# An antibody Fv against a bacterial DUF1871 domain-containing protein

The target, a DUF1871 domain-containing protein: MANVEAVQAILRRWDPMDLAPGEFAPADEYDSYAPQIVSLVAQGCSVEQIFDHLQRLRSGMVCMRENPKHDKEIAGEIIATLRGDLGMDFNPSVSQ

The starting Fv, numbered sequentially along each chain: VH: EVQLVESGGGLVQPKGSLKLSCAASGFNFSNYTMNWVRQAPGKGLEWVARINNELYSYVTYYADSVKDRFTISRDDSQSMLYLQMNNLKTEDTAMYYCVRNWNGYWGQGTSVTVSS VL: DIQMTQSPASLSASVGETVTITCRASGNVRRFLAWFQQKQGKSPQLLVYNVNKLDDGVPSRFSGSGSGTQYSLKINSLQPEDFGSYYCQHESYVSLTFGGGTKLEIK

Predicted complex (target, then binder):
Amino acid sequence: MANVEAVQAILRRWDPMDLAPGEFAPADEYDSYAPQIVSLVAQGCSVEQIFDHLQRLRSGMVCMRENPKHDKEIAGEIIATLRGDLGMDFNPSVSQ
Amino acid sequence: EVQLVESGGGLVQPKGSLKLSCAASGFNFSNYTMNWVRQAPGKGLEWVARINNELYSYVTYYADSVKDRFTISRDDSQSMLYLQMNNLKTEDTAMYYCVRNWNGYWGQGTSVTVSS
Amino acid sequence: DIQMTQSPASLSASVGETVTITCRASGNVRRFLAWFQQKQGKSPQLLVYNVNKLDDGVPSRFSGSGSGTQYSLKINSLQPEDFGSYYCQHESYVSLTFGGGTKLEIK
């Protein structure tokens, strides 16, 4: 729950559809994507694998522009947040 | 660079069939939702069909005007998008474009003429 | 289903003039509205996305605006390269919907 909530907060800042959750869309617009991302990190996915997942998610949304620099920054933040918070057995080579 | 190259257009009689292809390069094709859009001579743009990526289970959507006659499909291993067009009608005459979402990437089109 | 009603269908203008093209949506488009330019014999090119954001490389004389069901593309100080056809476009999770187009011709 805390890990899911932490990722939900990050995804609200990700905002790939440029909706400003809480203004042009419900505040929870992206919240349902968080549990799978937590699971991928728990499975040992790298920053690059999380970045690829964000690009795959974006493609099924209404995104009028791609933003790979922002997606990479968000993927890095997700990994850093979950590895600092979890004490779980993540793959340490991902921290490159 | 992103490239989308359509092929398979031509002249066909009503009730005939054609299969269009779009060869994609310069990006990871399997990550992207793909669309077909058409433009009849001297007319505006009309969306035809959409196919999502694997994460969204390759779900397909069709314009009402082509539903049950056209089938969109993809082969991610070969970076190919397809449009199978059956029971063609004269109103299907158009330039057909392959479009990668986010709509900034269009092929040059392939021309389809349906005429007796 | 969202329908996009674009006006005018055609427009004649001189270099240096300012023109406005409008698009009315039949329902809520949630800022998923874009404008495309198409030159004769070419594929469409994105100009404006998310109502009012210019695509990279698009001159600042282009601007998009609108809210609710009414949207506009404004072209200040027309240049020779601006003549062609313009389309508004809405995107949903399911489909793309285009306006009927506006042919902008040199007077």

All structures and binding effects described here are predicted by computation, and none has been measured.

## The light-chain edge and the heavy-chain loops

What happens when VL R31, which rests against target F24 from CDR-L1, becomes proline in R31P? Predicted binding is essentially unchanged, and the starting design remains the reference. The proline meets target L19 instead, so one nonpolar contact may simply replace another.

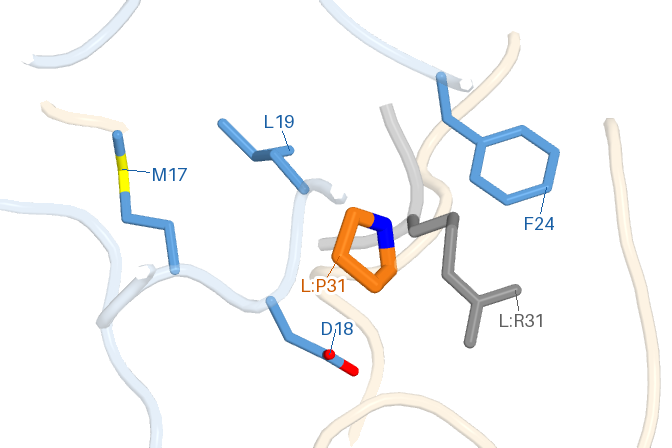
VL R31P near target M17, D18, L19 and F24, with the old side chain gray, the new one orange and the target's residues blue. Throughout, dashed lines are the polar contacts of just the one model drawn; the text goes by what most predictions agree on, which may be fewer bonds.

In CDR-H2, VH Y56 lies against target L57 and G60 and hydrogen-bonds to the L57 backbone. What does removing its hydroxyl with Y56F do? Predicted binding is stronger, and this variant becomes the reference. The ring keeps both packing partners, while VH N52 gains a hydrogen bond to the target G60 backbone and VH N28 gains one to target D52. Without the hydroxyl, the ring may settle in a way that suits its neighbors better.

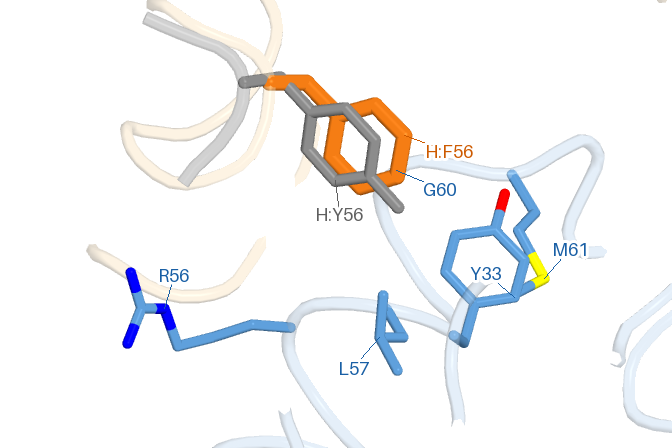
VH Y56F with target Y33, R56, L57, G60 and M61.

VH G104 in CDR-H3 has no lasting contact with the target, and VL S92 in CDR-L3 only grazes target V62. How does the pair VH G104D and VL S92F fare? It gives stronger predicted binding, and both mutations enter the reference. The aspartate forms a salt bridge with target R65, whereas the phenylalanine finds no stable partner. Charge pairing is a plausible explanation, especially with the positive VH R100 now close to R65, but neither mutation is tested alone.

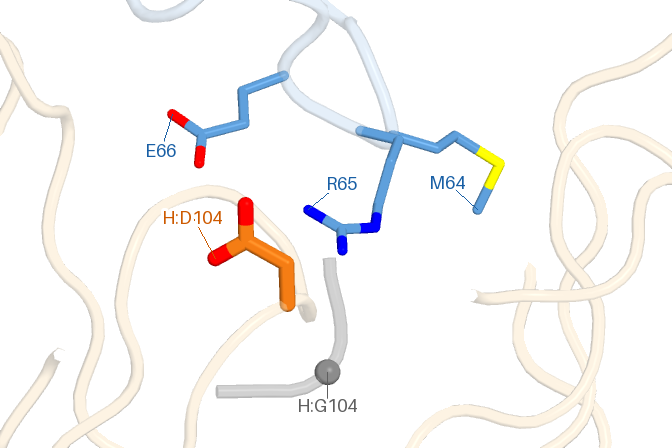
VH G104D with target M64, R65 and E66.

## CDR-H2 and the CDR3 loops

Suppose VH F56, lying against target L57 and G60, becomes aspartate, while VL Y93, now just brushing target V62, becomes proline. Where do VH F56D and VL Y93P leave the design? Predicted binding is much weaker, so the reference stands. The proline still brushes V62, but the aspartate loses L57 and hardly reaches G60, and the bond from VH N52 to G60 disappears. A short, charged side chain probably covers this nonpolar patch poorly, although the proline could also hurt by reshaping CDR-L3.

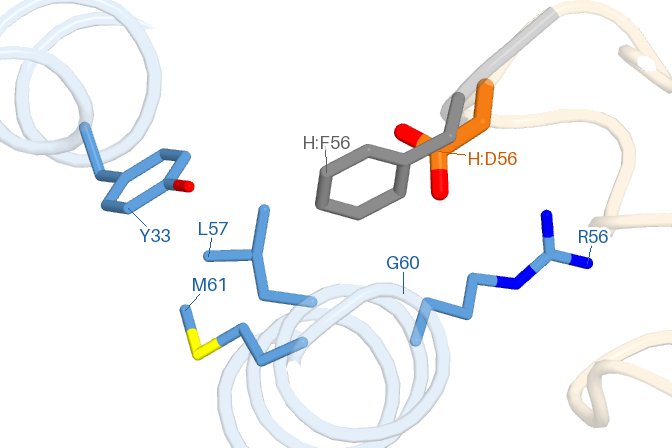
VH F56D with target Y33, R56, L57, G60 and M61.

VH W102 in CDR-H3 covers target M61, V62 and C63 and hydrogen-bonds to the M61 backbone. What follows from shrinking it with W102T? Predicted binding stays about the same, and the reference is kept. The threonine makes no persistent target contact, so the contacts do not explain this tolerance. A large side chain can evidently touch several residues without being essential.

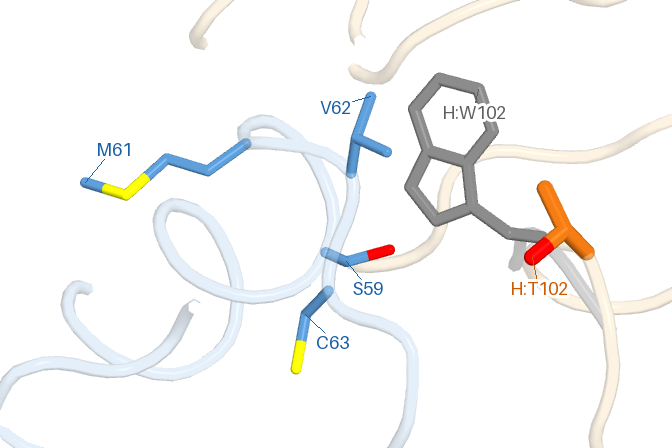
VH W102T with target S59, M61, V62 and C63.

With VH F56 still against target L57 and G60, what does restoring the hydroxyl through F56Y do in the present reference? The result is much weaker predicted binding, and phenylalanine stays. Tyrosine recovers its hydrogen bond to the L57 backbone, but VH N52 loses its bond to the G60 backbone. The same trade has now appeared in both directions, suggesting that accommodating the hydroxyl costs more than its hydrogen bond returns.

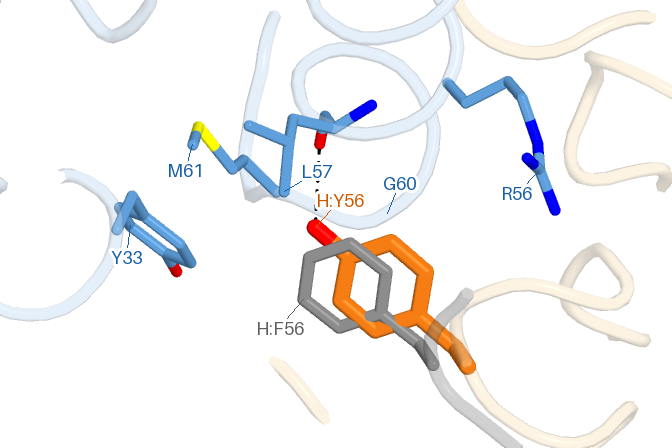
VH F56Y with target Y33, R56, L57, G60 and M61.

## CDR-H1 and its companion loops

VH N31 in CDR-H1 hydrogen-bonds to target D52, Q55 and R56. VH W102 still covers target M61 through C63, and VH N103 lightly touches target M64. What comes of combining VH N31F, W102T and N103G? Predicted binding is stronger, and all three mutations pass into the new reference.

The phenylalanine lies across the same three helix residues, replacing hydrogen bonds with packing. The threonine now meets target V62 and M64, while the glycine remains marginal. Elsewhere, VH N101 gains a hydrogen bond to the target M64 backbone, VH Y32 reaches target S59, and VH F56 reaches target Y33. A smaller, more flexible CDR-H3 may fit more closely here. W102T was neutral alone, however, and the gain cannot be assigned to any one mutation.

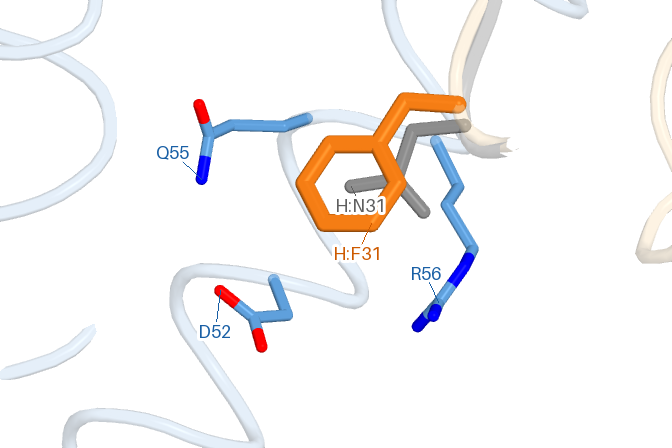
VH N31F with target D52, Q55 and R56.

Next door, VH Y32 touches target S59 and hydrogen-bonds to target E66, while VL R30 in CDR-L1 forms a salt bridge with target E29. How does the design respond to VH Y32P with VL R30Y? Predicted binding is weaker, and neither is adopted. The proline only skims S59, the new tyrosine has no regular partner, and VH N101 loses its hold on target M64. Giving up polar contacts with two glutamates probably matters, though the two mutations cannot be weighed separately.

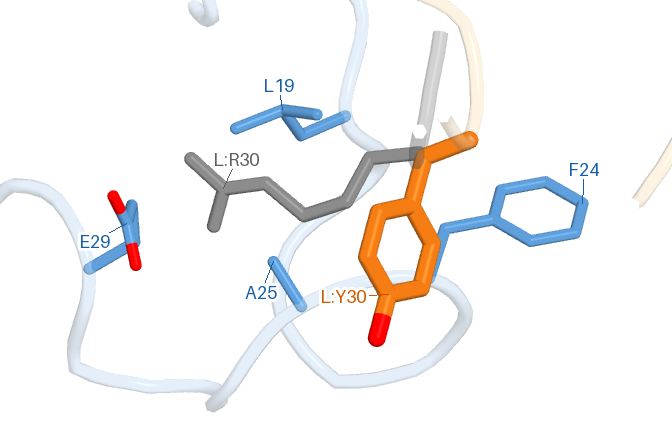
VL R30Y with target L19, F24, A25 and E29.

## Around the target's M64 and R65

VH N101 hydrogen-bonds to target S59 and the M64 backbone, and also rests against M64. VH Y105 grazes target R65, with which VL D55 in CDR-L2 forms a salt bridge. What is the effect of VH N101G, VH Y105P and VL D55S together? Predicted binding becomes much weaker, leaving the reference in place. The glycine and proline make no lasting contacts, and the serine scarcely reaches R65. VH R100 also loses its salt bridge with target E66, and VH D104 loses contact with M64. The likely cause is a broad loosening of this polar network, perhaps with a change in CDR-H3 shape.

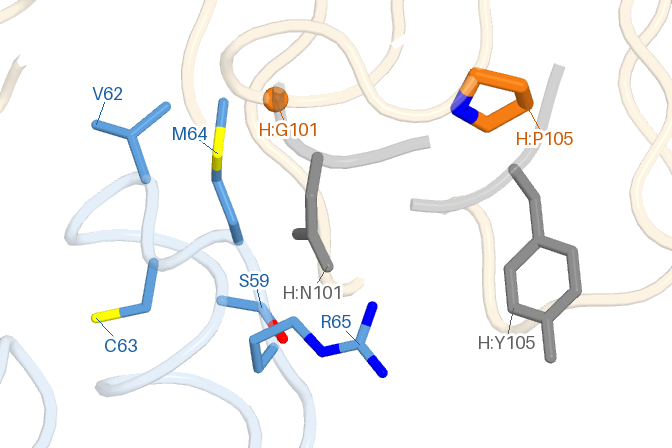
VH N101G and Y105P with target S59, V62, C63, M64 and R65.

The framework residue VL Y49 lies against target M64 and R65. What if VL Y49T is paired with VH Y105N, at the position that only grazes R65? There is little change in predicted binding, and the reference carries on. The asparagine has no stable contact, while the threonine keeps M64 and hydrogen-bonds to R65. That bond may offset the salt bridge between VH D104 and R65, which is lost in this variant.

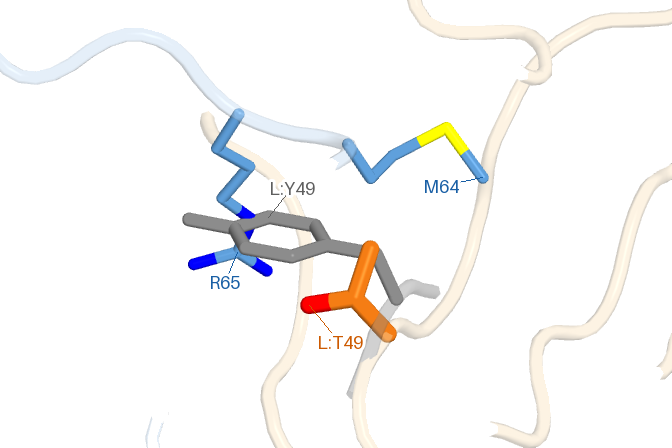
VL Y49T with target M64 and R65.

## The light chain's CDR-L1 and CDR-L3

In the current reference, VL R31 touches target F24 and engages target D18 through a salt bridge and a backbone hydrogen bond. VL E91 sits against target V62. What do VL R31Y and E91I make of these sites? Predicted binding is about level, so neither is carried forward. The tyrosine shifts to target M17 and L19, and the isoleucine retains V62. As with proline earlier, nonpolar contact at VL position 31 seems able to stand in for what arginine offers.

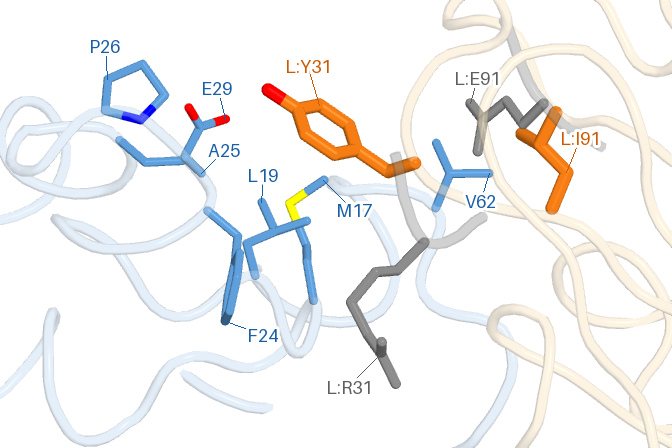
VL R31Y and E91I with target M17, L19, F24, A25, P26, E29 and V62.

## Along the helix from target D52 to G60

VH F31 spans target D52, Q55 and R56. How does a larger ring, from F31W, fare there? Predicted binding is weaker, and the reference keeps phenylalanine. Tryptophan reaches the same three residues, while VH N101 loses its packing against target M64. The extra bulk may nudge the loops out of place without finding a new partner.

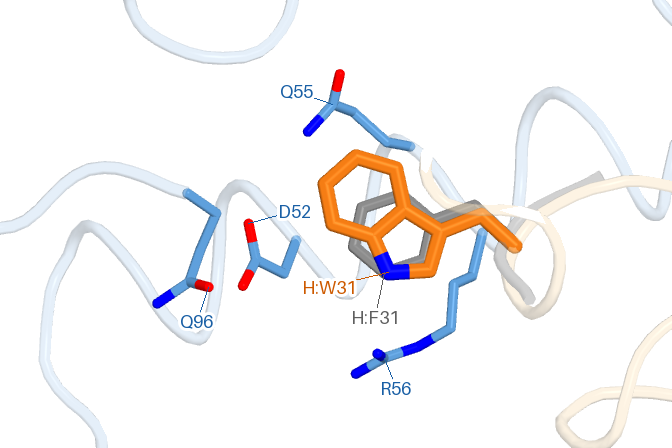
VH F31W with target D52, Q55, R56 and Q96.

And what about a smaller side chain against those same three residues, with VH F31V? Predicted binding holds roughly steady, and the reference is unchanged. Valine keeps target Q55 and R56 but loses D52, while VH S30 gains hydrogen bonds to R56. Those bonds may compensate, and an aromatic ring does not appear necessary here.

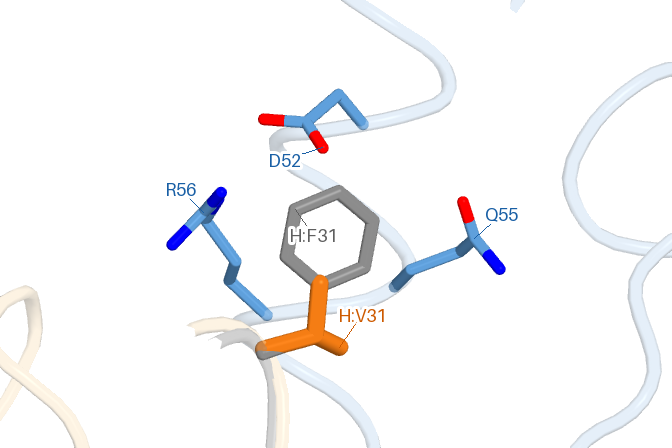
VH F31V with target D52, Q55 and R56.

VH T33 in CDR-H1 makes two hydrogen bonds with target S59, one through its backbone and one through its hydroxyl. What does the similarly shaped but nonpolar valine of T33V do? It makes no clear difference to predicted binding, and threonine stays. Valine preserves the backbone's bond and adds contact with target V62, which plausibly balances the missing hydroxyl.

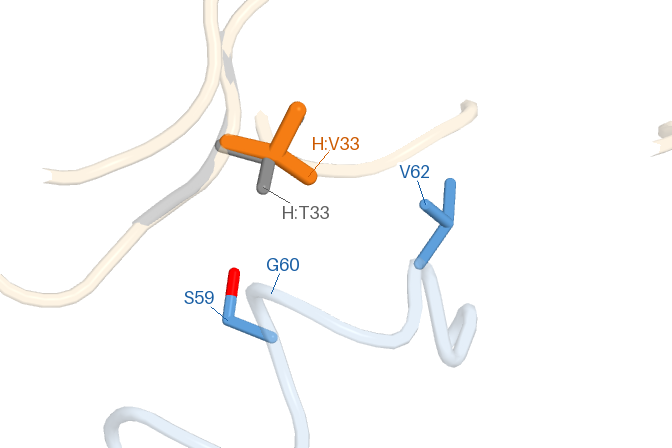
VH T33V with target S59, G60 and V62.

In CDR-H2, VH R50 rests against target V62, and VH N53 hydrogen-bonds to the backbone of target R56. What results from VH R50M with N53E? Predicted binding is much weaker, and the pair is set aside. Methionine keeps the V62 contact, and both VH E53 and its neighbor VH E54 form salt bridges with R56. Yet the backbone bond to R56 is gone, VH F31 loses target Q55, and VH N101 loses its bond to the target M64 backbone. The new charge pairs apparently cannot make up for a disturbed fit, which either mutation might cause.

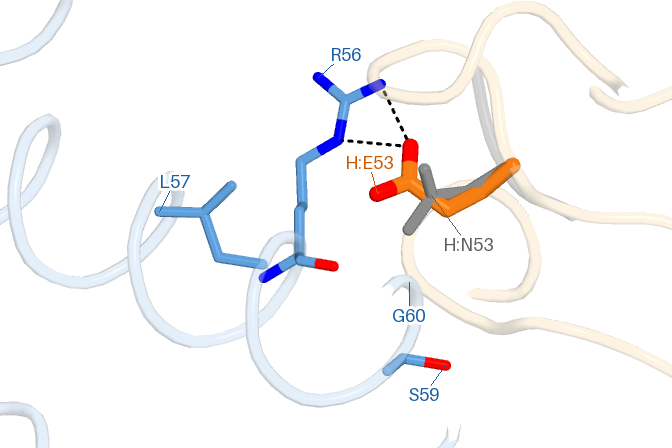
VH N53E with target R56, L57, S59 and G60.

## The resulting interface

The best design overall carries VH N31F, Y56F, W102T, N103G and G104D, together with VL S92F. Its predicted binding is much stronger than that of the starting Fv, and its interface is modelled with confidence.

Its sequence is: VH: EVQLVESGGGLVQPKGSLKLSCAASGFNFSFYTMNWVRQAPGKGLEWVARINNELFSYVTYYADSVKDRFTISRDDSQSMLYLQMNNLKTEDTAMYYCVRNTGDYWGQGTSVTVSS VL: DIQMTQSPASLSASVGETVTITCRASGNVRRFLAWFQQKQGKSPQLLVYNVNKLDDGVPSRFSGSGSGTQYSLKINSLQPEDFGSYYCQHEFYVSLTFGGGTKLEIK

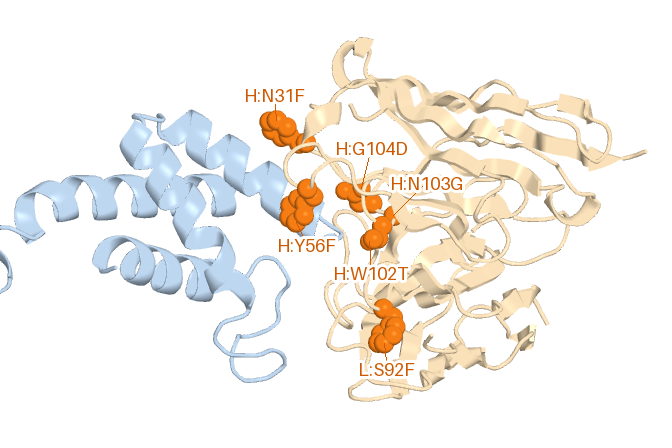
The whole final complex, with the target pale blue, the binder pale orange and the side chains that differ from the start shown as orange spheres.

Along the target helix, the predictions most clearly favor phenylalanine at VH 56, against target Y33, L57 and G60. They also favor a nonpolar residue of moderate size at VH 31, where phenylalanine and valine do about equally well. The best design keeps VH N52 and N53 bonded to the helix backbone, with VH R50 beside target V62.

At the target's following loop, the favored arrangement has small residues at VH 102 and 103, with VH N101 bridging target S59 and M64. VH D104 and VL D55 supply negative charge for target R65, while VH Y32 and R100 engage target E66. At the light-chain edge, VL R30 pairs with target E29. Support for these positions comes mostly from grouped mutations, so their individual worth is uncertain. VL 31, 49 and 91 and VH 33 appear more forgiving.

The predictions argue against tyrosine at VH 56 and tryptophan at VH 31, and, less directly, against aspartate at VH 56 and stripping away the polar network around VH N101. They favor a close overall fit over an added hydrogen bond or salt bridge that disturbs the contacts around it.